User: The target is a DUF1573 domain-containing protein from Alistipes.

Target sequence: MHGSTDTLRFGRLGSGEIAVLRFQLENTSAKPLVILSTQRSCGCISLDHDAQPLAPGQARTLEMTFDSRGEYGWQLKRMDLILSGARKPLRIFVEADIE

Starting nanobody, numbered sequentially along its chain: EVQLLESGGGEVQPGGSLRLSCAASGFTFDESFLSWYRQAPGKQREWVSTIAPNDSPRYAESVKGRFTISRDNAKNTLYLQMSSLRAEDTAVYYCATAKDPSSLDRPSAWDYWGQGTLVTVKP

This is the structural model for those sequences.
């Protein structure tokens, strides 16, 4: 596990659409991994997670939700995951084009 | 204090090229959205290009294929490479930044602006 930039691309959404993308978080380190907190640039995105440790070598499917109500045009939002044992947050970009 | 300073403007013949620079300070450059806008005399400020923190660029339709936005995070500098310049590209060019803009192609979304650099393409 290392801090890196990933982009979840929701594509074109109708205004008012609530969309979900799933992705994998894998613990490639030798220590348990905990998501300590999240920080988001917009209330329009949310991430389901819990505080259960992810053992070394294990992976967990997470769901990113984008709520397009009140949004229009090209959107790129940021979700930072504060991880145990990481010097930098894991930064996830969320991109959509809202019509 | 946030500062943005454009340079590289000047007079050029049609079909020519210029490279604009925007030197930045006072904020976390590599985590910010950066954009170029332009304003011709008597016209509203027009979006030209935006580059996101993940280096994704987008361009106004009128400049696609002719302009390239880029940035150098080590030098805290935003660039606009302009080629195949036309008379209608004559304008004052502004750089702008925001941490979390509500829209990436609208002037009201940007927190800070430079003072501009003039580009003149001779008729």
């Amino acid at each position: 596990m290392h801090g890196s930039t990933d982009t979840l691309r929701f594509g074109r959404l109708g205004s008012g659409e609530i969309a979900v993308l799933r992705f994998q978080l894998e613990n490639t380190s030798a220590k348990p991994l905990v998501i300590l907190s999240t920080q988001r640039s917009c209330g329009c995105i949310s991430l389901d997670h819990d505080a259960q440790p992810l053992a070394p070598g294990q992976a967990r499917t997470l769901e990113m939700t984008f709520d397009s109500r009140g949004e229009y045009g090209w959107q790129l939002k940021r979700m930072d995951l504060i991880l145990s044992g990481a010097r930098k947050p894991l930064r996830i970009f969320v991109e959509a084009d809202i019509e | 204090e946030v500062q943005l300073l454009e340079s590289g403007g000047g007079e050029v013949q049609p079909g020519g090229s210029l490279r604009l620079s925007c030197a930045a300070s006072g904020f976390t450059f590599d985590e910010s959205f950066l954009s170029w806008y332009r304003q011709a005399p008597g016209k509203q400020r027009e979006w030209v290009s935006t580059i996101a923190p993940n280096d994704s660029p987008r361009y106004a339709e009128s400049v696609k294929g002719r302009f390239t936005i880029s940035r150098d995070n080590a030098k805290n500098t935003l660039y606009l490479q302009m080629s195949s310049l036309r008379a209608e590209d004559t304008a004052v060019y502004y750089c702008a930044t925001a941490k979390d803009p509500s829209s990436l192609d609208r002037p009201s979304a940007w927190d800070y602006w430079g003072q501009g650099t003039l580009v003149t393409v001779k008729p």

Model: Every structure and outcome here is predicted, and none is measured.

User: Does F33S/N54I/R58F/L104Y hurt the nanobody's binding?

Model: Yes, predicted binding suffers badly, so the starting design remains our reference. There, the binder's F33 rests on target L76, while its N54 hydrogen-bonds to target T7 and touches F93. Binder R58 and L104 both lie against target W74, and R58 forms salt bridges with the target's E95 and D97. Phenylalanine cannot make those bridges, but with four mutations and no reliable placement of the variant, the cause stays open.

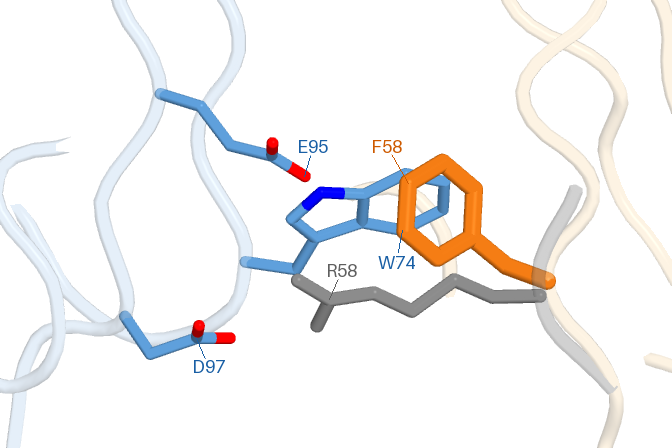
R58F near target W74, E95 and D97, with the variant overlaid on the reference pose, the old side chain gray, the new one orange and target residues blue. Here and below, any dashes link polar atoms that lie close in one sampled model; the text follows the consensus of the predictions, so the two can differ.

User: Is the N54W/R58Q variant worse at binding than the reference?

Model: Yes, it is predicted to be far worse, with no dependable binding geometry. Both mutations sit in CDR2. Tryptophan may fit poorly where asparagine meets target T7 and F93, and glutamine lacks the charge to pair with target E95 and D97. Either could be responsible.

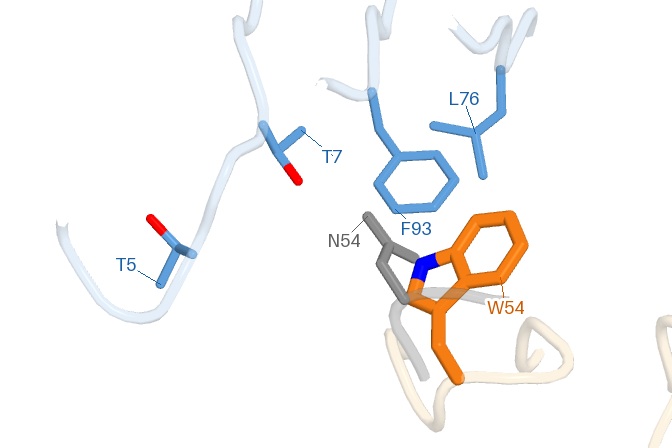
N54W with target T5, T7, L76 and F93.

User: Is it correct to say that S56L/L104G outperforms the reference?

Model: No, it underperforms in the predictions. In the reference, binder S56 only grazes target R9 and W74, whereas L104 in CDR3 presses against W74. Glycine removes that side chain and may loosen the loop, though the variant's position is too uncertain to confirm this or separate the mutations.

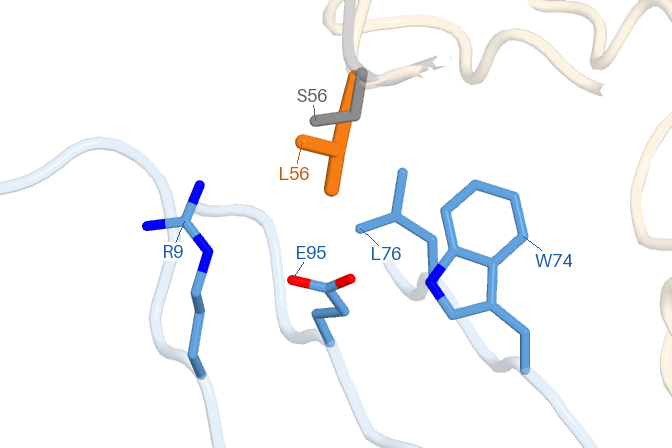
S56L with target R9, W74, L76 and E95.

User: Is E31Y a favourable mutation for binding?

Model: It is predicted to be neutral, and the reference stays. Binder E31, in CDR1, lies against target R91 and forms a salt bridge with it. Tyrosine keeps the contact without the charge, suggesting that this bridge is dispensable here or that the ring compensates for it.

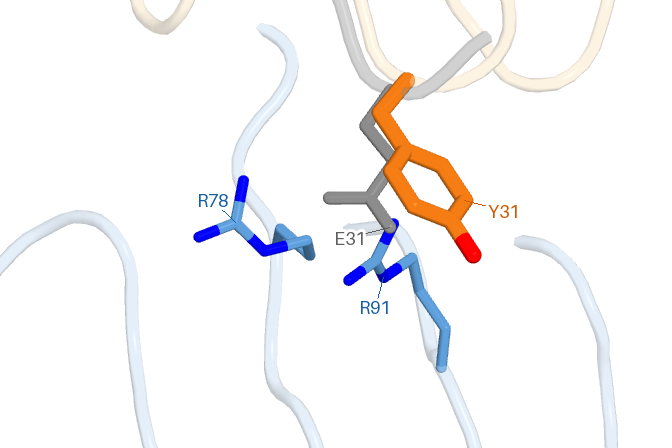
E31Y with target R78 and R91.

User: Does the N54R variant bind more tightly than the reference?

Model: No, it is expected to bind about as tightly, so N54 stays. Arginine still touches target F93 but loses the hydrogen bond to T7, and the binder shifts. Its W47 now meets target W74, and its S102 and S103 gain hydrogen bonds to target K77 and Y72, respectively. Meanwhile, binder E31 loses its bridge to target R91, and binder A52 and P53 come away from target L76 and F93. The gains and losses seem to cancel.

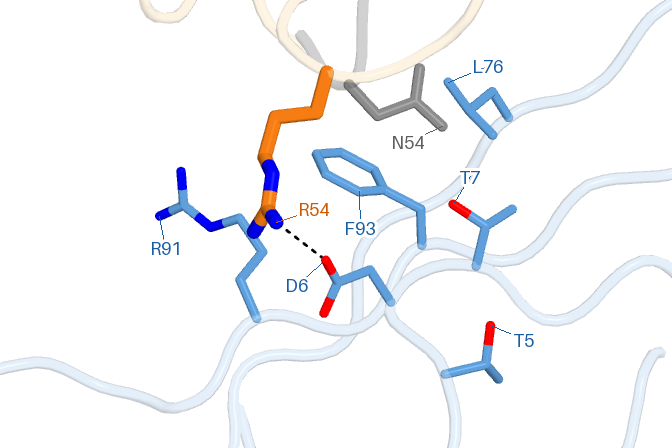
N54R with target T5, D6, T7, L76, R91 and F93.

User: Give me a call on F33Y: keep, cut, or indifferent?

Model: Keep; predicted binding improves, and this becomes the reference. The CDR1 ring still rests on target L76, and its new hydroxyl hydrogen-bonds to that residue's backbone. Binder E31 gains a salt bridge and K99 a backbone hydrogen bond, both to target R78, while framework W47 meets target W74. Binder A52 loses contact with L76. The likely benefit is a polar anchor added without sacrificing the ring's packing.

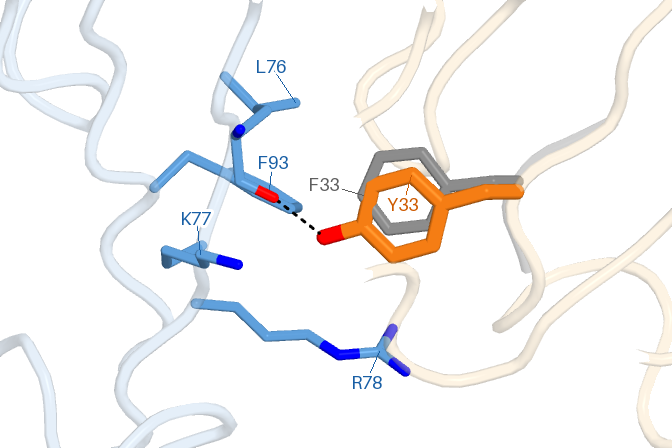
F33Y with target L76, K77, R78 and F93.

User: Does Y33L/N54E/P57Y/R106L hurt binding?

Model: Yes, modelled binding falls sharply. Binder L33 hardly reaches target L76 and cannot make tyrosine's hydrogen bond. Binder E54 keeps contact with target F93 but loses the T7 bond and brings a negative charge close to target D6. Binder position 57 still only brushes target W74, and position 106 loses its faint contact with target Y72. The binder's E31 bridge and K99 bond to target R78 also go, as does its S103 bond to Y72. Lost anchoring and charge repulsion plausibly both contribute.

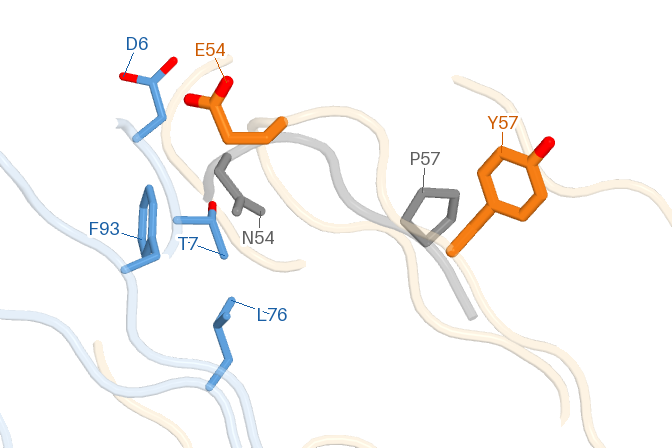
N54E and P57Y with target D6, T7, L76 and F93.

User: Is the D100S variant worse at binding than the reference?

Model: Yes, it is computed to be worse. D100, in CDR3, sits against target S41 and forms a salt bridge with target R78. Serine merely skims S41 and has no charge. Binder E31 also loses its bridges to target R78 and R91, and binder K99 its bond to R78, although A52 regains contact with target L76. The aspartate appears to support a wider network around R78.

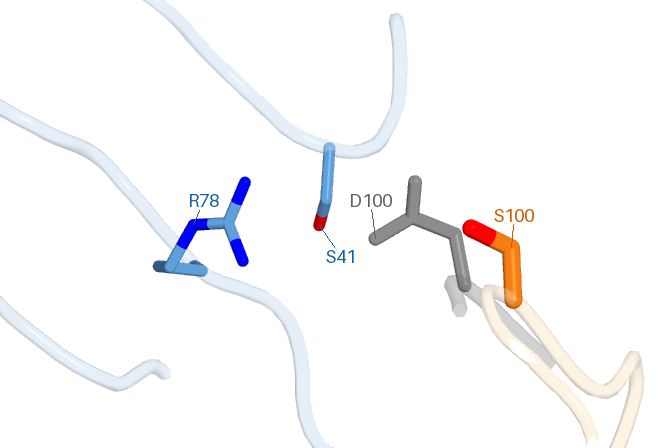
D100S with target S41 and R78.

User: Is it correct to say that N54Y outperforms the reference?

Model: No, it is predicted to underperform by a wide margin. It replaces the asparagine that meets target T7 and F93, and no convincing complex emerges. Since the starting design tolerates arginine here, neither size nor the lost T7 bond seems a sufficient explanation. A rigid ring may be harder to accommodate than a flexible chain.

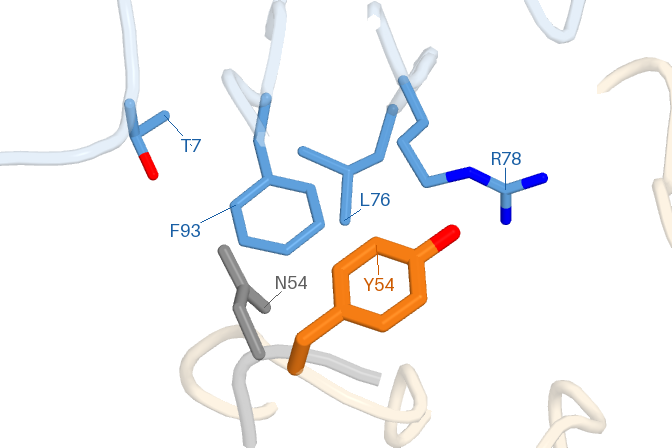
N54Y with target T7, L76, R78 and F93.

User: Is R58N/S103E/L104V/D105N favourable for binding?

Model: No, it is strongly unfavourable in the predictions. In the reference, binder S103, L104 and D105 all hydrogen-bond to the backbone of target W74. S103 also bonds to the backbone of target Y72, and L104 nestles against target W74 and L76. The mutations may disturb this close fit while also removing binder R58's salt bridges, but the variant cannot be placed reliably enough to tell.

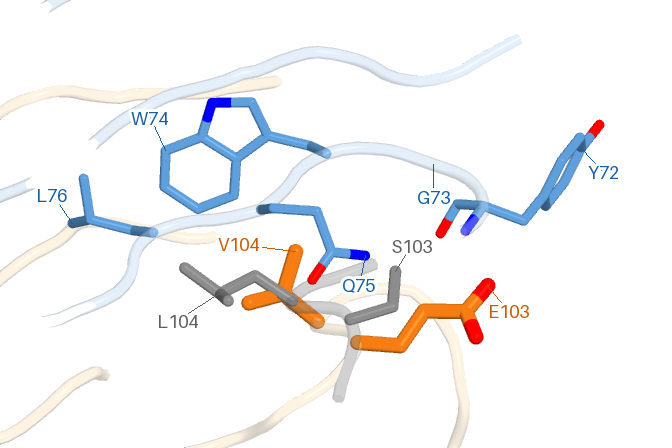
S103E and L104V with target Y72, G73, W74, Q75 and L76.

User: Does the N54F/R58N variant bind more tightly than the reference?

Model: No, it is expected to bind far less tightly, and its orientation is unresolved. Phenylalanine puts a ring at the position facing target T7 and F93, echoing N54Y. Asparagine at binder position 58 lacks arginine's reach along target W74 and its charge for E95 and D97. The loss could come from either mutation or both.

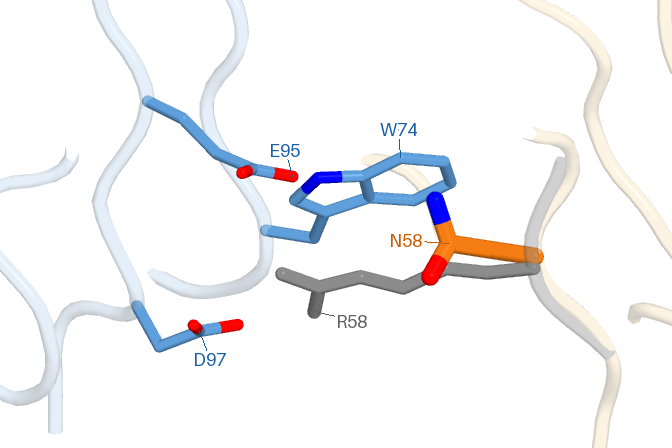
R58N, overlaid on the reference pose, with target W74, E95 and D97.

User: Give me a call on E31W/R58W: keep, cut, or indifferent?

Model: Cut; predicted binding worsens greatly, leaving no trustworthy pose. In the reference, binder E31 pairs with target R78 and R91, and binder R58 with target E95 and D97. Tryptophans add bulk and remove both charges. The neutral E31Y result casts more suspicion on R58W, though that trial involves a different ring and an earlier reference.

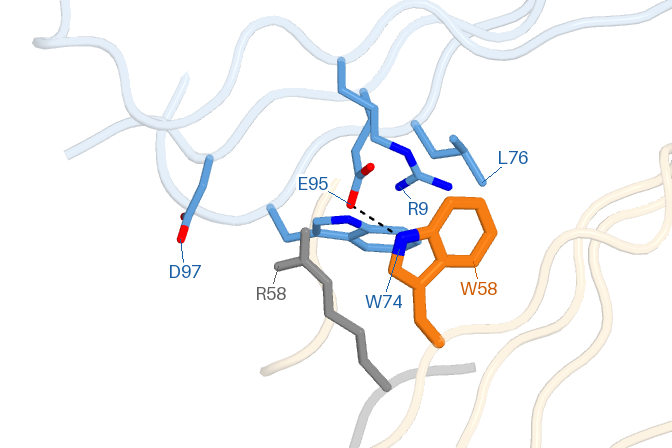
R58W with target R9, W74, L76, E95 and D97.

User: Does K99Y/S108E hurt binding?

Model: No, it is predicted to help, and both CDR3 mutations join F33Y in the reference. Binder Y99 keeps lysine's backbone hydrogen bond to target R78 and adds packing against it. An aromatic ring suits arginine's flat guanidinium group, and removing lysine may ease repulsion. Binder position 108 has no lasting target contact before or after, so the contacts point toward K99Y, but its contribution is not isolated.

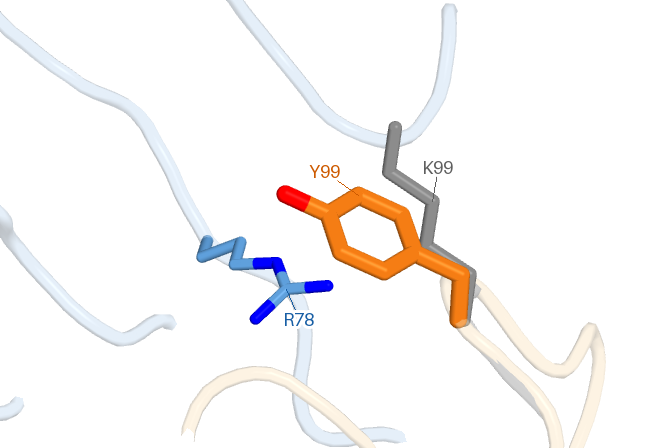
K99Y with target R78.

User: Is the S103T/L104N variant worse at binding than the reference?

Model: Yes, it is modelled as far worse, with no settled position on the target. Threonine adds a methyl group where binder S103 bonds to the backbone of target Y72 and W74, which could crowd the fit. Asparagine puts a polar amide where binder L104 covers the hydrophobic W74 and L76 of the target. Either might dislodge CDR3.

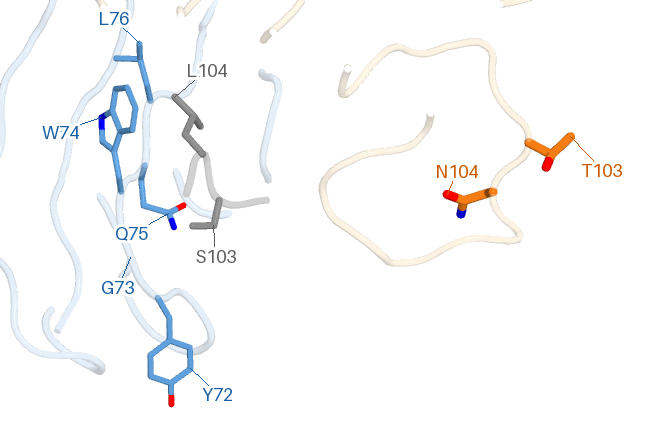
S103T and L104N, overlaid on the reference pose, with target Y72, G73, W74, Q75 and L76.

User: Is it correct to say that Y99L/D100L outperforms the reference?

Model: No, its predicted binding falls far short. Binder L99 loses tyrosine's packing and backbone bond with target R78, while L100 loses the salt bridge to R78 and scarcely reaches target S41. Further along the loop, S102 loses its bond to target K77, and D105 lets go of target W74. This suggests that gripping R78 helps hold the rest of CDR3 in place.

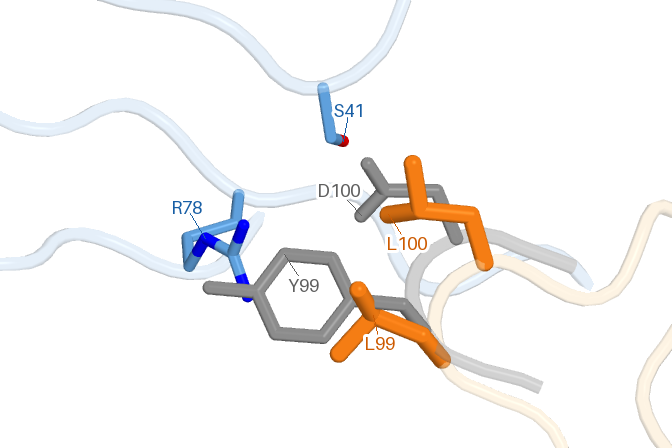
Y99L and D100L with target S41 and R78.

User: Is E31D/S56I/P57T/A109S favourable for binding?

Model: Yes, it is predicted to be favourable, and all four mutations enter the reference. Binder D31, though shorter, keeps the backbone bond to target R78 and the bridges to R78 and R91. Binder I56 packs against target L76, which serine only grazes. Binder T57, like proline, just brushes target W74, and position 109 still has no stable contact. Binder S103 also gains a hydrogen bond to target Q75. The added hydrophobic packing is a plausible contributor, but no mutation can take sole credit.

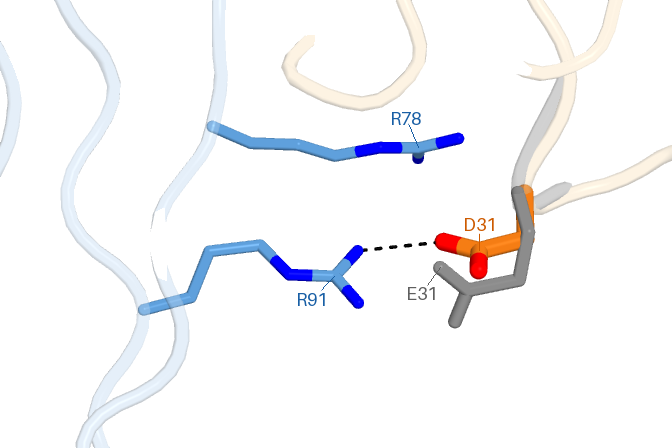
E31D with target R78 and R91.

User: Which design is best overall, and what does this target want from a binder?

Model: The best carries E31D/F33Y/S56I/P57T/K99Y/S108E/A109S. It is predicted to bind far better than the starting design, with a confidently modelled interface.

Final sequence: EVQLLESGGGEVQPGGSLRLSCAASGFTFDDSYLSWYRQAPGKQREWVSTIAPNDITRYAESVKGRFTISRDNAKNTLYLQMSSLRAEDTAVYYCATAYDPSSLDRPESWDYWGQGTLVTVKP

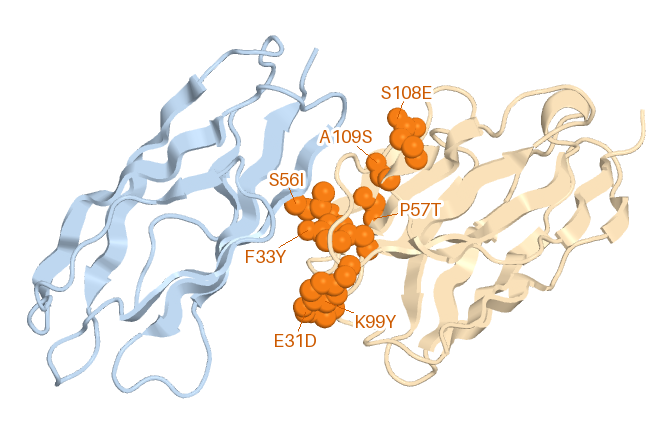
The whole final complex, with the target pale blue, the binder pale orange and side chains that differ from the start as orange spheres.

The predictions favour a binder that covers the target's W74 and L76 and hydrogen-bonds to the backbone of their strand. Binder Y33 both packs and bonds, and is the only improvement traced to a single mutation. Binder W47, T50 and I56 add packing, while P101 through D105 bond along the target from Y72 to K77, with L104 providing a hydrophobic side chain.

Around that core, they favour complementary charges: acidic binder residues at 31 and 100 for target R78, with 31 also reaching R91, and arginine at 58 for target E95 and D97. Tyrosine at binder position 99 adds packing on R78.

They disfavour removing binder D100's charge or placing a ring at 54, where asparagine suits the surface by target F93 and an acid risks repulsion from target D6. Every variant replacing binder R58, S103 or L104 also has poorer predicted binding, always alongside other mutations, so keeping all three is the cautious choice.